# A minibinder against RecX, replacement by replacement

The starting design is a 68-residue helical minibinder, and the predictions do not settle on how it sits against its target, the bacterial regulatory protein RecX. Everything said here about structure and binding comes from computation, not measurement.

Target sequence, possibly a single domain: MLDDCEASGFINDKRYAELLVRSNIARGHGPIRIRQAIAQKGLTKDCIEAALIATDYDWFELAKAKAKAKAIKKYGVPKVTEVKGSQSRELIAKEKAKRVRFLLSQGFSYEQVIYALDYDPLEDNDD

Starting design: MSEIERRIERQLRAKGYTDERTIRKAIEQFREVLEDMAEDGEDSVNFDDFSEEELSEYLDAIILLVLA

Computed backbone of the complex, before any changes:
């Protein structure tokens, strides 16, 4: 009670936007979804961007953590390192596509998703 | 075709992806995102509220799925 005496009547847009950023981070949301959530509260784009800068989250590491948590929830602790044959390549590509779609649905950007999945379209050495 | 799907097509053409099959596959991947969210019980995202810049970032990732 006593530590909240100034909070009863005072929350400016800056503090409110920062609170919304932190709340959405706790729910596992990426910056695209967070911007939409804050914009729906009527806050300006400048206020939203200032809040994202001030809270200083590493979106790339958050996307990676989200991908890892989803994999553990769905498959348990990851222990599978190999798959077989050409059928296995198709299964790997299908799983990567599902992971990309999942992270996009959580509001992470293209660059964040690529980083999170350790995905490089040029990695297969097609020079 | 819905308004969001028209926006998707417009942006893909502006990015240089003018092949009709590529555009249709990208729209299909977009629809699969919606199905994945509903299937996994995740909170829905209203893509109609995406700015053009946000949609552009989303489409960059989607096109990788199409060209794979």
């Amino acid at each position: 009670m006593l530590d909240d005496c100034e909070a009863s009547g005072f929350i400016n847009d800056k503090r409110y936007a920062e609170l919304l950023v932190r709340s959405n981070i706790a729910r596992g949301h990426g910056p695209i979804r967070i911007r939409q959530a804050i914009a729906q509260k009527g806050l300006t784009k400048d206020c939203i961007e200032a809040a994202l800068i001030a809270t200083d989250y590493d979106w790339f590491e958050l996307a990676k953590a989200k991908a890892k948590a989803k994999a553990i929830k769905k498959y348990g602790v990851p222990k599978v390192t190999e798959v077989k044959g050409s059928q296995s390549r198709e299964l790997i590509a299908k799983e990567k596509a599902k992971r990309v779609r999942f992270l996009l649905s959580q509001g992470f950007s293209y660059e964040q998703v690529i980083y999170a999945l350790d995905y490089d379209p040029l990695e297969d050495n097609d020079d | 075709m819905s308004e969001i799907e028209r926006r998707i097509e417009r942006q893909l053409r502006a990015k240089g992806y003018t092949d009709e099959r590529t555009i249709r596959k990208a729209i299909e991947q977009f629809r699969e995102v919606l199905e994945d969210m509903a299937e996994d019980g995740e909170d829905s995202v209203n893509f109609d509220d995406f700015s053009e810049e946000e949609l552009s970032e989303y489409l960059d990732a989607i096109i990788l799925l199409v060209l794979a």

Each trial modifies the baseline, meaning the best design so far, and is compared with it. All replacements are in the binder, and RecX residues are always marked as the target's.

## Helix 2 and its neighbours

Trial 1 combines D36G in helix 2 with Y58F in helix 3. Predicted outcome: no appreciable change in affinity. Removing a carboxylate and a hydroxyl leaves the binder without a reliable placement, so there are no contacts to interpret. Neither replacement is kept.

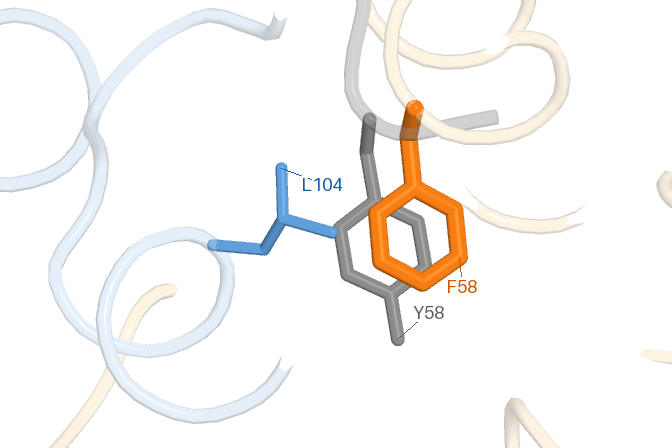
Y58F near target L104, with the old side chain gray, the new one orange and target residues blue, as in every close-up. Only one of the repeated predictions is pictured each time, with dashes for its possible hydrogen bonds; the text follows the consensus of the predictions, so the two can differ.

In trial 2, with V45L and D49N in the loop between helices 2 and 3, the binder's predicted hold on the target is essentially unchanged. A larger hydrophobic side chain and one less negative charge still give no definite pose. The starting design remains the baseline.

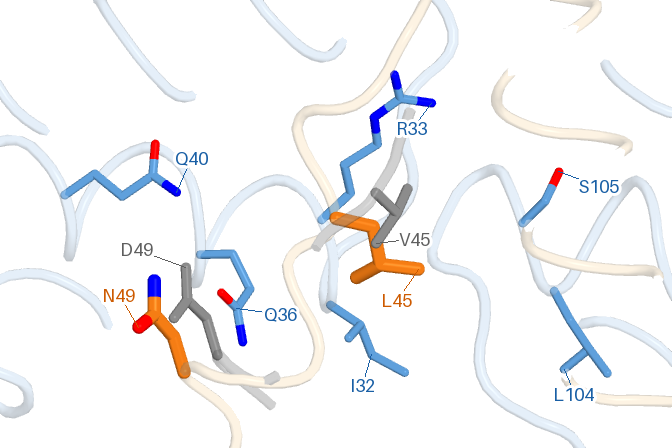
V45L and D49N with target I32, R33, Q36, Q40, L104 and S105.

The computed binding outcome for trial 3, E32L and D36E in helix 2, is a gain over the baseline. A definite pose appears, with L32 lying against target R101 and E36 grazing target R101, F102 and S105. Leucine plausibly suits the hydrocarbon stretch of the arginine, while glutamate reaches one carbon farther than aspartate. The trial does not separate their effects, and both are carried forward.

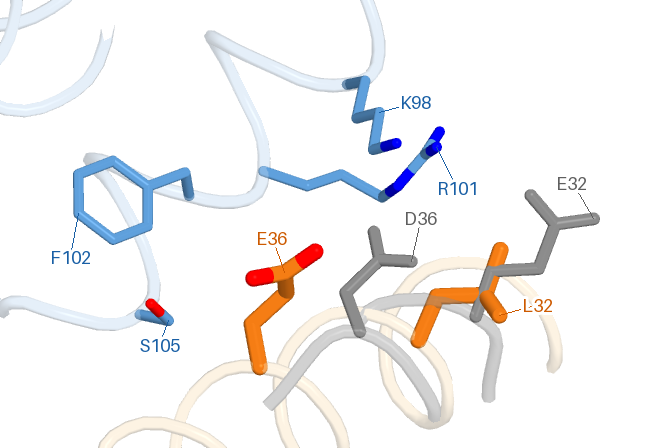
D36E and E32L with target K98, R101, F102 and S105.

In trial 4, the expected effect of E36A on affinity is detrimental. Glutamate's contacts with target R101, F102 and S105 are light, yet cutting it back to a methyl group makes the pose uncertain. Its length, or its charge near the arginine, may matter more than those contacts suggest. E36 stays.

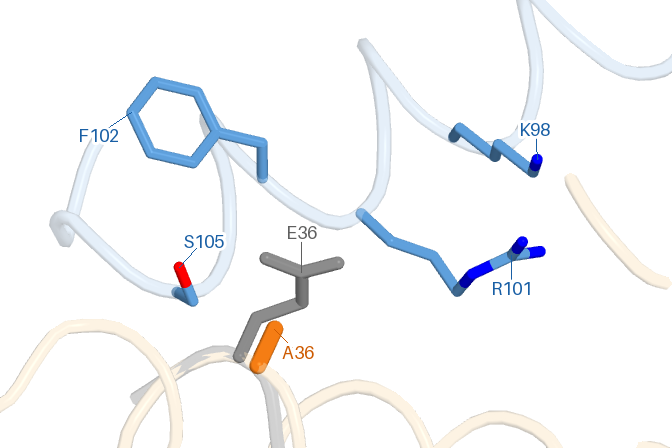
E36A with target K98, R101, F102 and S105.

## The connecting loop and helix 3

Trial 5 pairs E42D in the loop with L64M in helix 3. Predicted outcome: about the same affinity. E42 only brushes target R27 and H29, whereas D42 hydrogen-bonds to target H29 and lies against target R33, forming a salt bridge. M64 rests on target Y110 as leucine does. The added polar contacts bring no evident net benefit, and the pair is dropped.

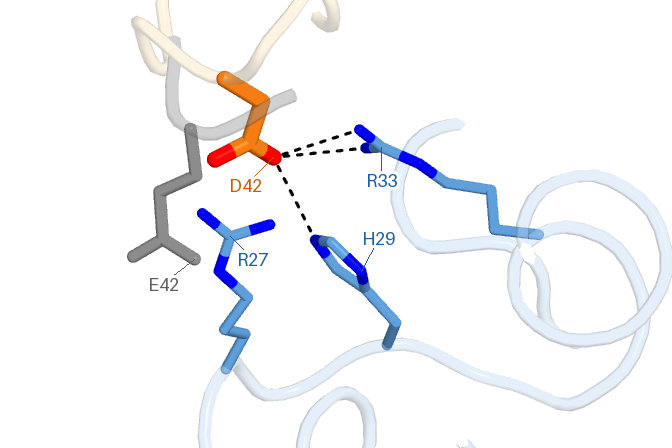
E42D with target R27, H29 and R33.

In trial 6, the variant carrying L32N, D49E, E57K and Y58N has a weaker predicted hold. In the baseline, L32 meets target R101, D49 meets target Q36, and E57 meets target I32. Y58 covers target I32 and L104 and hydrogen-bonds to the latter's backbone. The variant cannot be placed reliably. Trading leucine and tyrosine for small polar asparagines may remove useful packing, but the charge reversal at 57 or the longer acid at 49 could also contribute. None is kept.

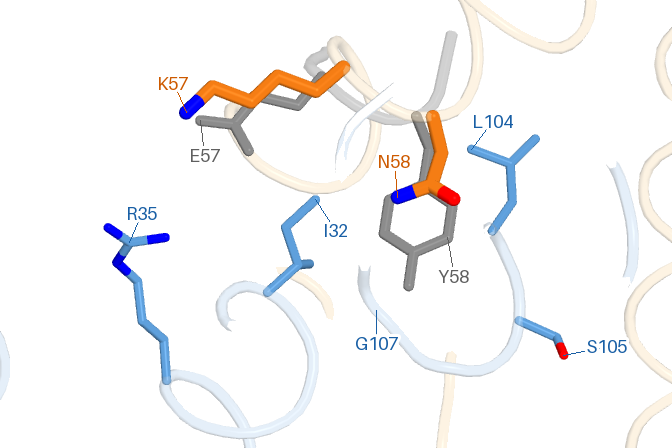
Y58N and E57K with target I32, R35, L104, S105 and G107.

For trial 7, E42M in the loop with E54Q in helix 3, the modelled binding outcome is a wash. Position 42 exchanges its glancing contacts with target R27 and H29 for packing against target R33. Q54 keeps glutamate's contact with target I32, which apparently needs no charge. The baseline stands.

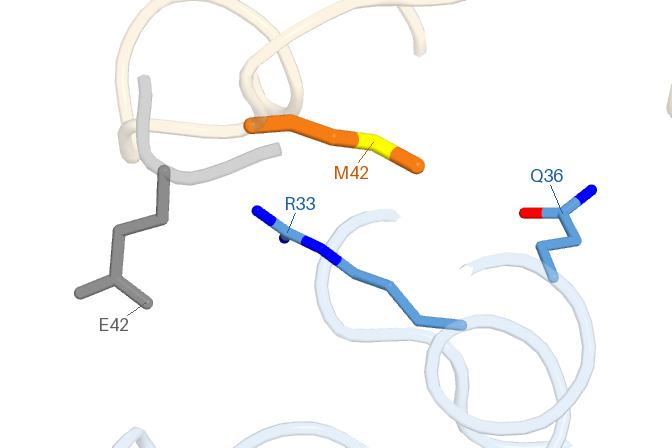
E42M with target R33 and Q36, the old binder superimposed on the new pose.

In trial 8, E54R is expected to have no real effect on affinity. The side chain's contact moves from target I32 to target Q36. Since even a charge reversal is tolerated, the charge of E54 seems to contribute little. Arginine is not adopted.

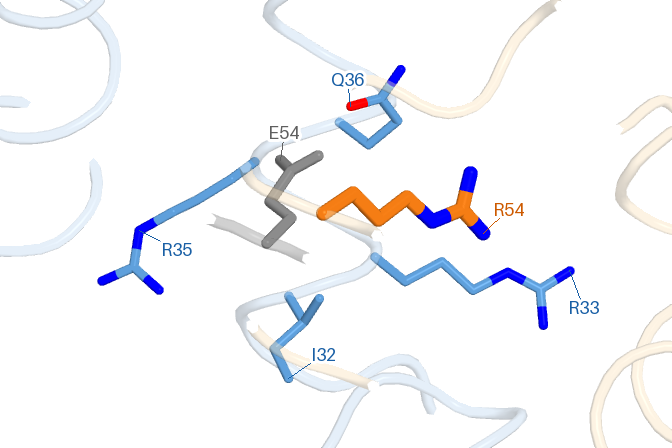
E54R with target I32, R33, R35 and Q36.

## Along helix 3

Trial 9 makes the single replacement I62Q. Predicted outcome: loss of affinity. I62 only skims target L104, yet with glutamine the binder has no settled pose. So slight a contact hardly explains the result; isoleucine may instead help hold the binder's own helices together. I62 stays.

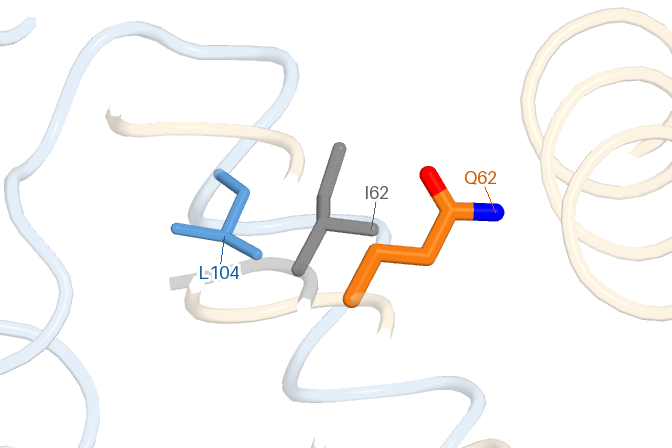
I62Q with target L104.

In trial 10, the L65I variant's predicted hold on the target is much stronger. Both isomers sit against target A97 and V100, and elsewhere E57 gains a hydrogen bond to the backbone of target Y110. Isoleucine branches closer to the main chain, which may fit this small hydrophobic patch better and seat helix 3 more favorably. I65 joins the baseline.

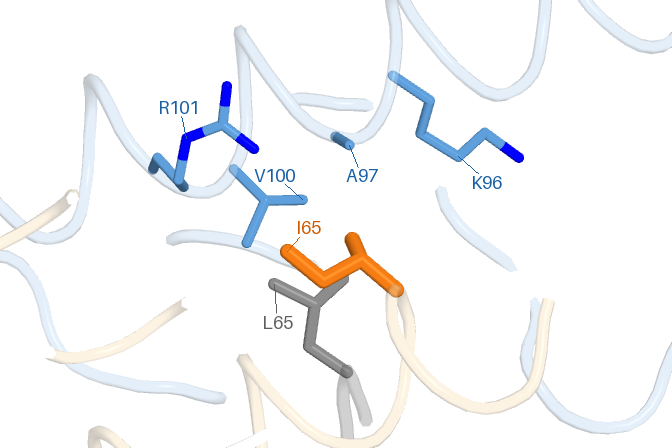
L65I with target K96, A97, V100 and R101.

The computed binding outcome for trial 11, E36W in helix 2 with I65W in helix 3, is a large loss. In the baseline, E36 lightly touches target R101, F102 and S105, and I65 rests on target A97 and V100. With two tryptophans, no dependable pose emerges. The rings may be too bulky for one or both sites, and the acid at 36 is also gone. Both are discarded.

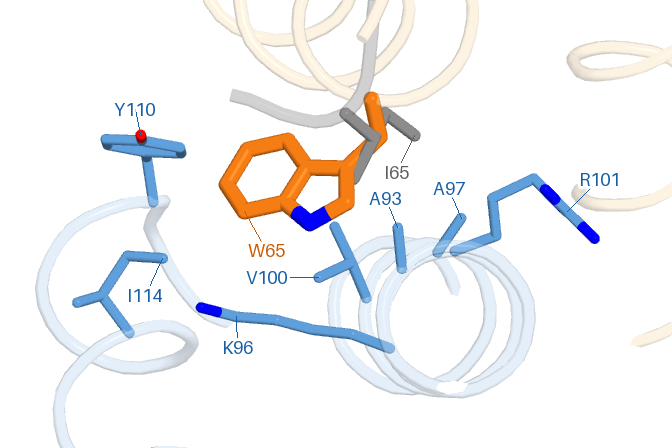
I65W with target A93, K96, A97, V100, R101, Y110 and I114.

In trial 12, the expected effect of E54D and D60S on affinity is beneficial. D54 retains the contact with target I32 and adds a salt bridge to target R35, while S60 lies against target Y110 as aspartate does. The shorter acid may line up better with the arginine, or a small neutral residue may be a better neighbour for the tyrosine ring. Both are carried forward, with the credit unresolved.

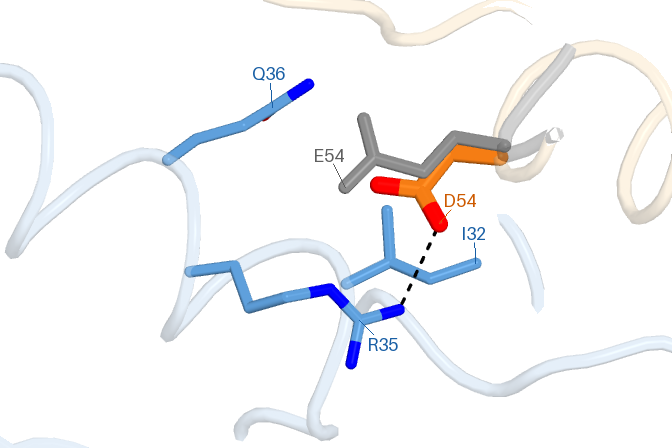
E54D with target I32, R35 and Q36.

## The loop and its flanking helices

Trial 13 combines E9A in helix 1 with E42M in the loop. Predicted outcome: no clear change in affinity. Position 9 has no persistent target contact with either side chain. Nor does E42 in this baseline, whereas M42 reaches target R33 and Q36. A backbone hydrogen bond to target R33 passes from M37 to D40, which looks like an even exchange. Neither replacement is kept.

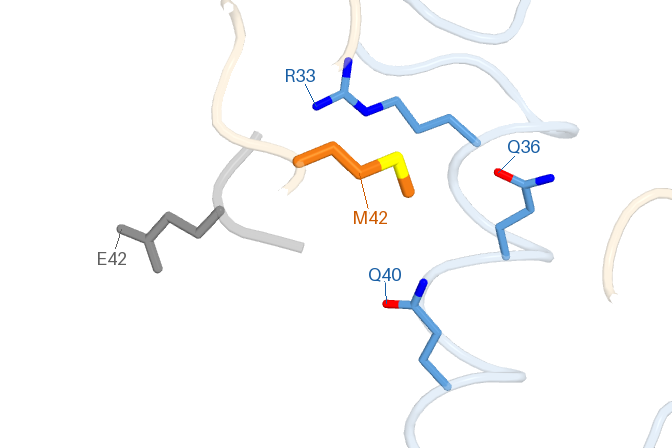
E42M with target R33, Q36 and Q40, the old binder overlaid on the new pose.

In trial 14, with E42M alone, the predicted hold is about unchanged. Methionine again lies against target R33 and Q36, while E36 loses its packing against target S105. Together with the earlier trials at 42, this suggests that the position can gain contacts without improving the interface overall. E42 stays.

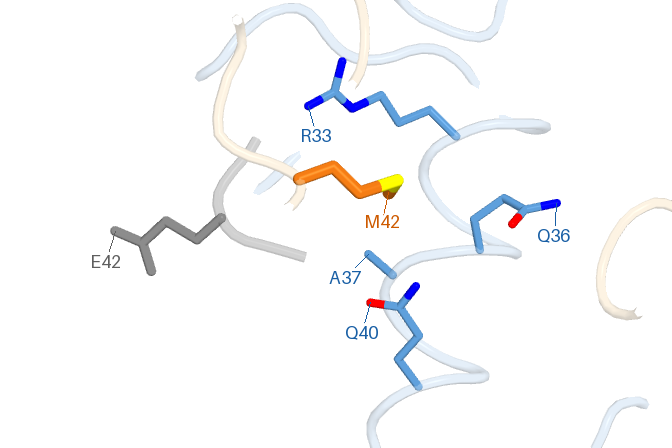
E42M with target R33, Q36, A37 and Q40, the old binder superimposed on the new pose.

For trial 15, F50L in the loop with D54E in helix 3, the modelled binding outcome is a draw. F50 packs against target Q36, whereas L50 only grazes target I32 and Q36. E54 still touches target I32 but trades the salt bridge with target R35 for a hydrogen bond to target Q36. V45 also picks up target Q36, and M37 loses its backbone hydrogen bond to target R33. These changes may offset one another, but they caution against crediting trial 12 to the salt bridge alone. The baseline stands.

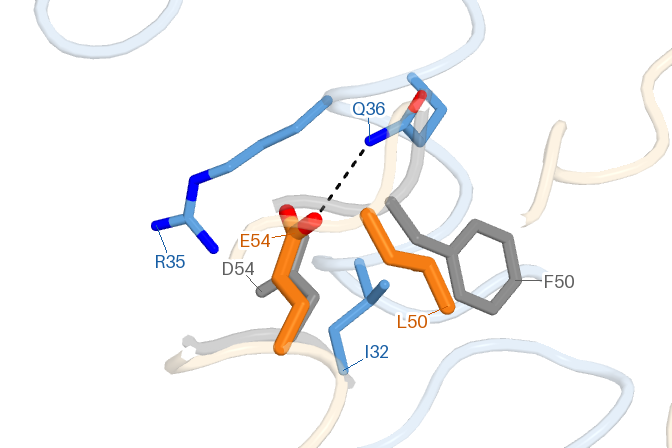
D54E and F50L with target I32, R35 and Q36.

Trial 16 makes L32E and M37K in helix 2, F50S in the loop and L64M in helix 3. The expected effect on affinity is strongly detrimental. E32 stays against target R101 and adds a salt bridge to it. K37 merely brushes target Q106, giving up methionine's packing against target S105 and its backbone hydrogen bond to target R33. S50 scarcely reaches target Q36, and M64 keeps target I114 and Y110 but loses target Y119.

The binder also shifts. E42 gains a hydrogen bond to target H29, D43 a backbone hydrogen bond to target R33, and S44 a contact with target S105. Meanwhile D40 loses its hydrogen bond to target H29 and its salt bridge to target R33, and E57 leaves target S109. The new polar contacts apparently cannot make up for what is lost, although no single replacement can be blamed. All four are dropped.

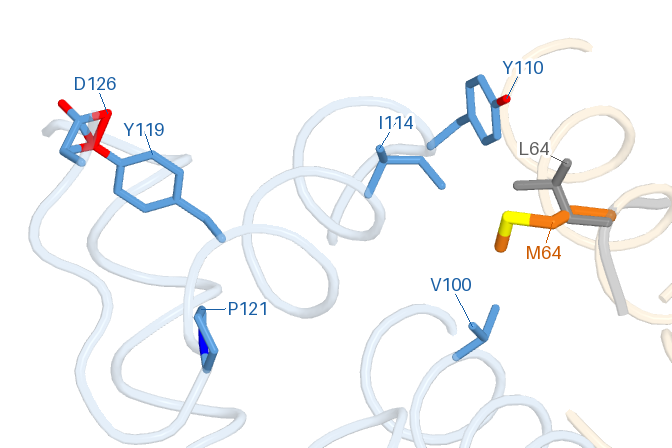
L64M with target V100, Y110, I114, Y119, P121 and D126.

Trial 17 combines E9A in helix 1, F47H and D49A in the loop, and Y58I in helix 3. Predicted outcome: gain of affinity. Positions 9 and 47 make no lasting target contact before or after. A49 gives up aspartate's hydrogen bond to target Q40 and just touches target Q36. I58 keeps the packing against target I32 and L104 without tyrosine's hydrogen bond to the latter's backbone. Elsewhere, F50 gains packing against target I32 and D54 against target R35, while I62 loses its packing against target L104. A more compact hydrophobic residue at 58 may let its neighbours settle closer, but its contribution is not isolated. All four are kept.

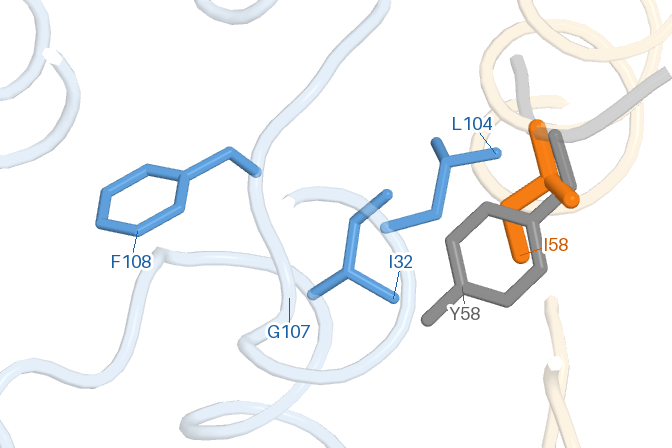
Y58I with target I32, L104, G107 and F108.

## The interface as a whole

The trial 17 design is the best overall, with a confidently modelled interface and much better predicted binding than the start. It carries E9A, E32L, D36E, F47H, D49A, E54D, Y58I, D60S and L65I.

Final design: MSEIERRIARQLRAKGYTDERTIRKAIEQFRLVLEEMAEDGEDSVNHDAFSEEDLSEILSAIILIVLA

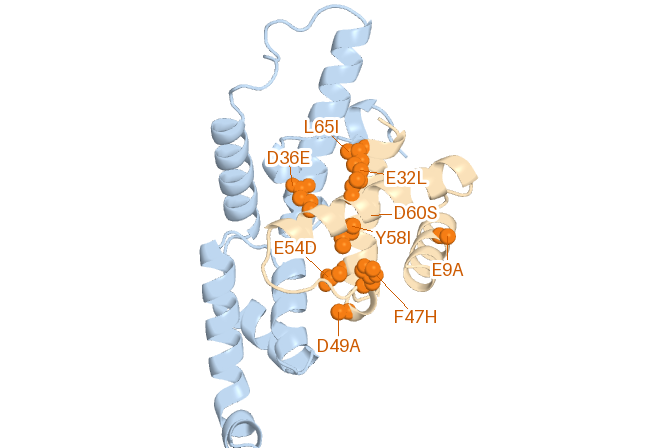
The whole final complex, with the target pale blue, the binder pale orange and side chains that differ from the start as orange spheres.

The predictions favor a binder that presents helices 2 and 3 to RecX. Helix 3 supplies an aliphatic face: I58 on target I32 and L104, A61 on target L104 and Y110, L64 among target Y110, I114, Y119 and P121, and I65 on target A97 and V100. Isoleucine over leucine at 65 is the clearest single preference. Alongside this face, E57 bonds to the backbone of target Y110, and the short polar residues D54 and S60 are favored as a pair, beside target R35 and Y110 respectively.

On helix 2, the predictions favor leucine at 32 together with glutamate at 36, facing target R101, F102 and S105. Q29 hydrogen-bonds to target R101, hydrophobic V33 and M37 cover target S105, and acidic D40 pairs with target R33, though none of these four is tested alone. In the loop, F50 covers target I32 and Q36 and S44 makes a backbone hydrogen bond to target Q40, while position 42 accepts either an acid or methionine.

The predictions argue against alanine at 36 and glutamine at 62. On the evidence of combined replacements, they also disfavor paired tryptophans at 36 and 65, and exchanging several hydrophobic interface residues for polar ones, even when a new salt bridge results.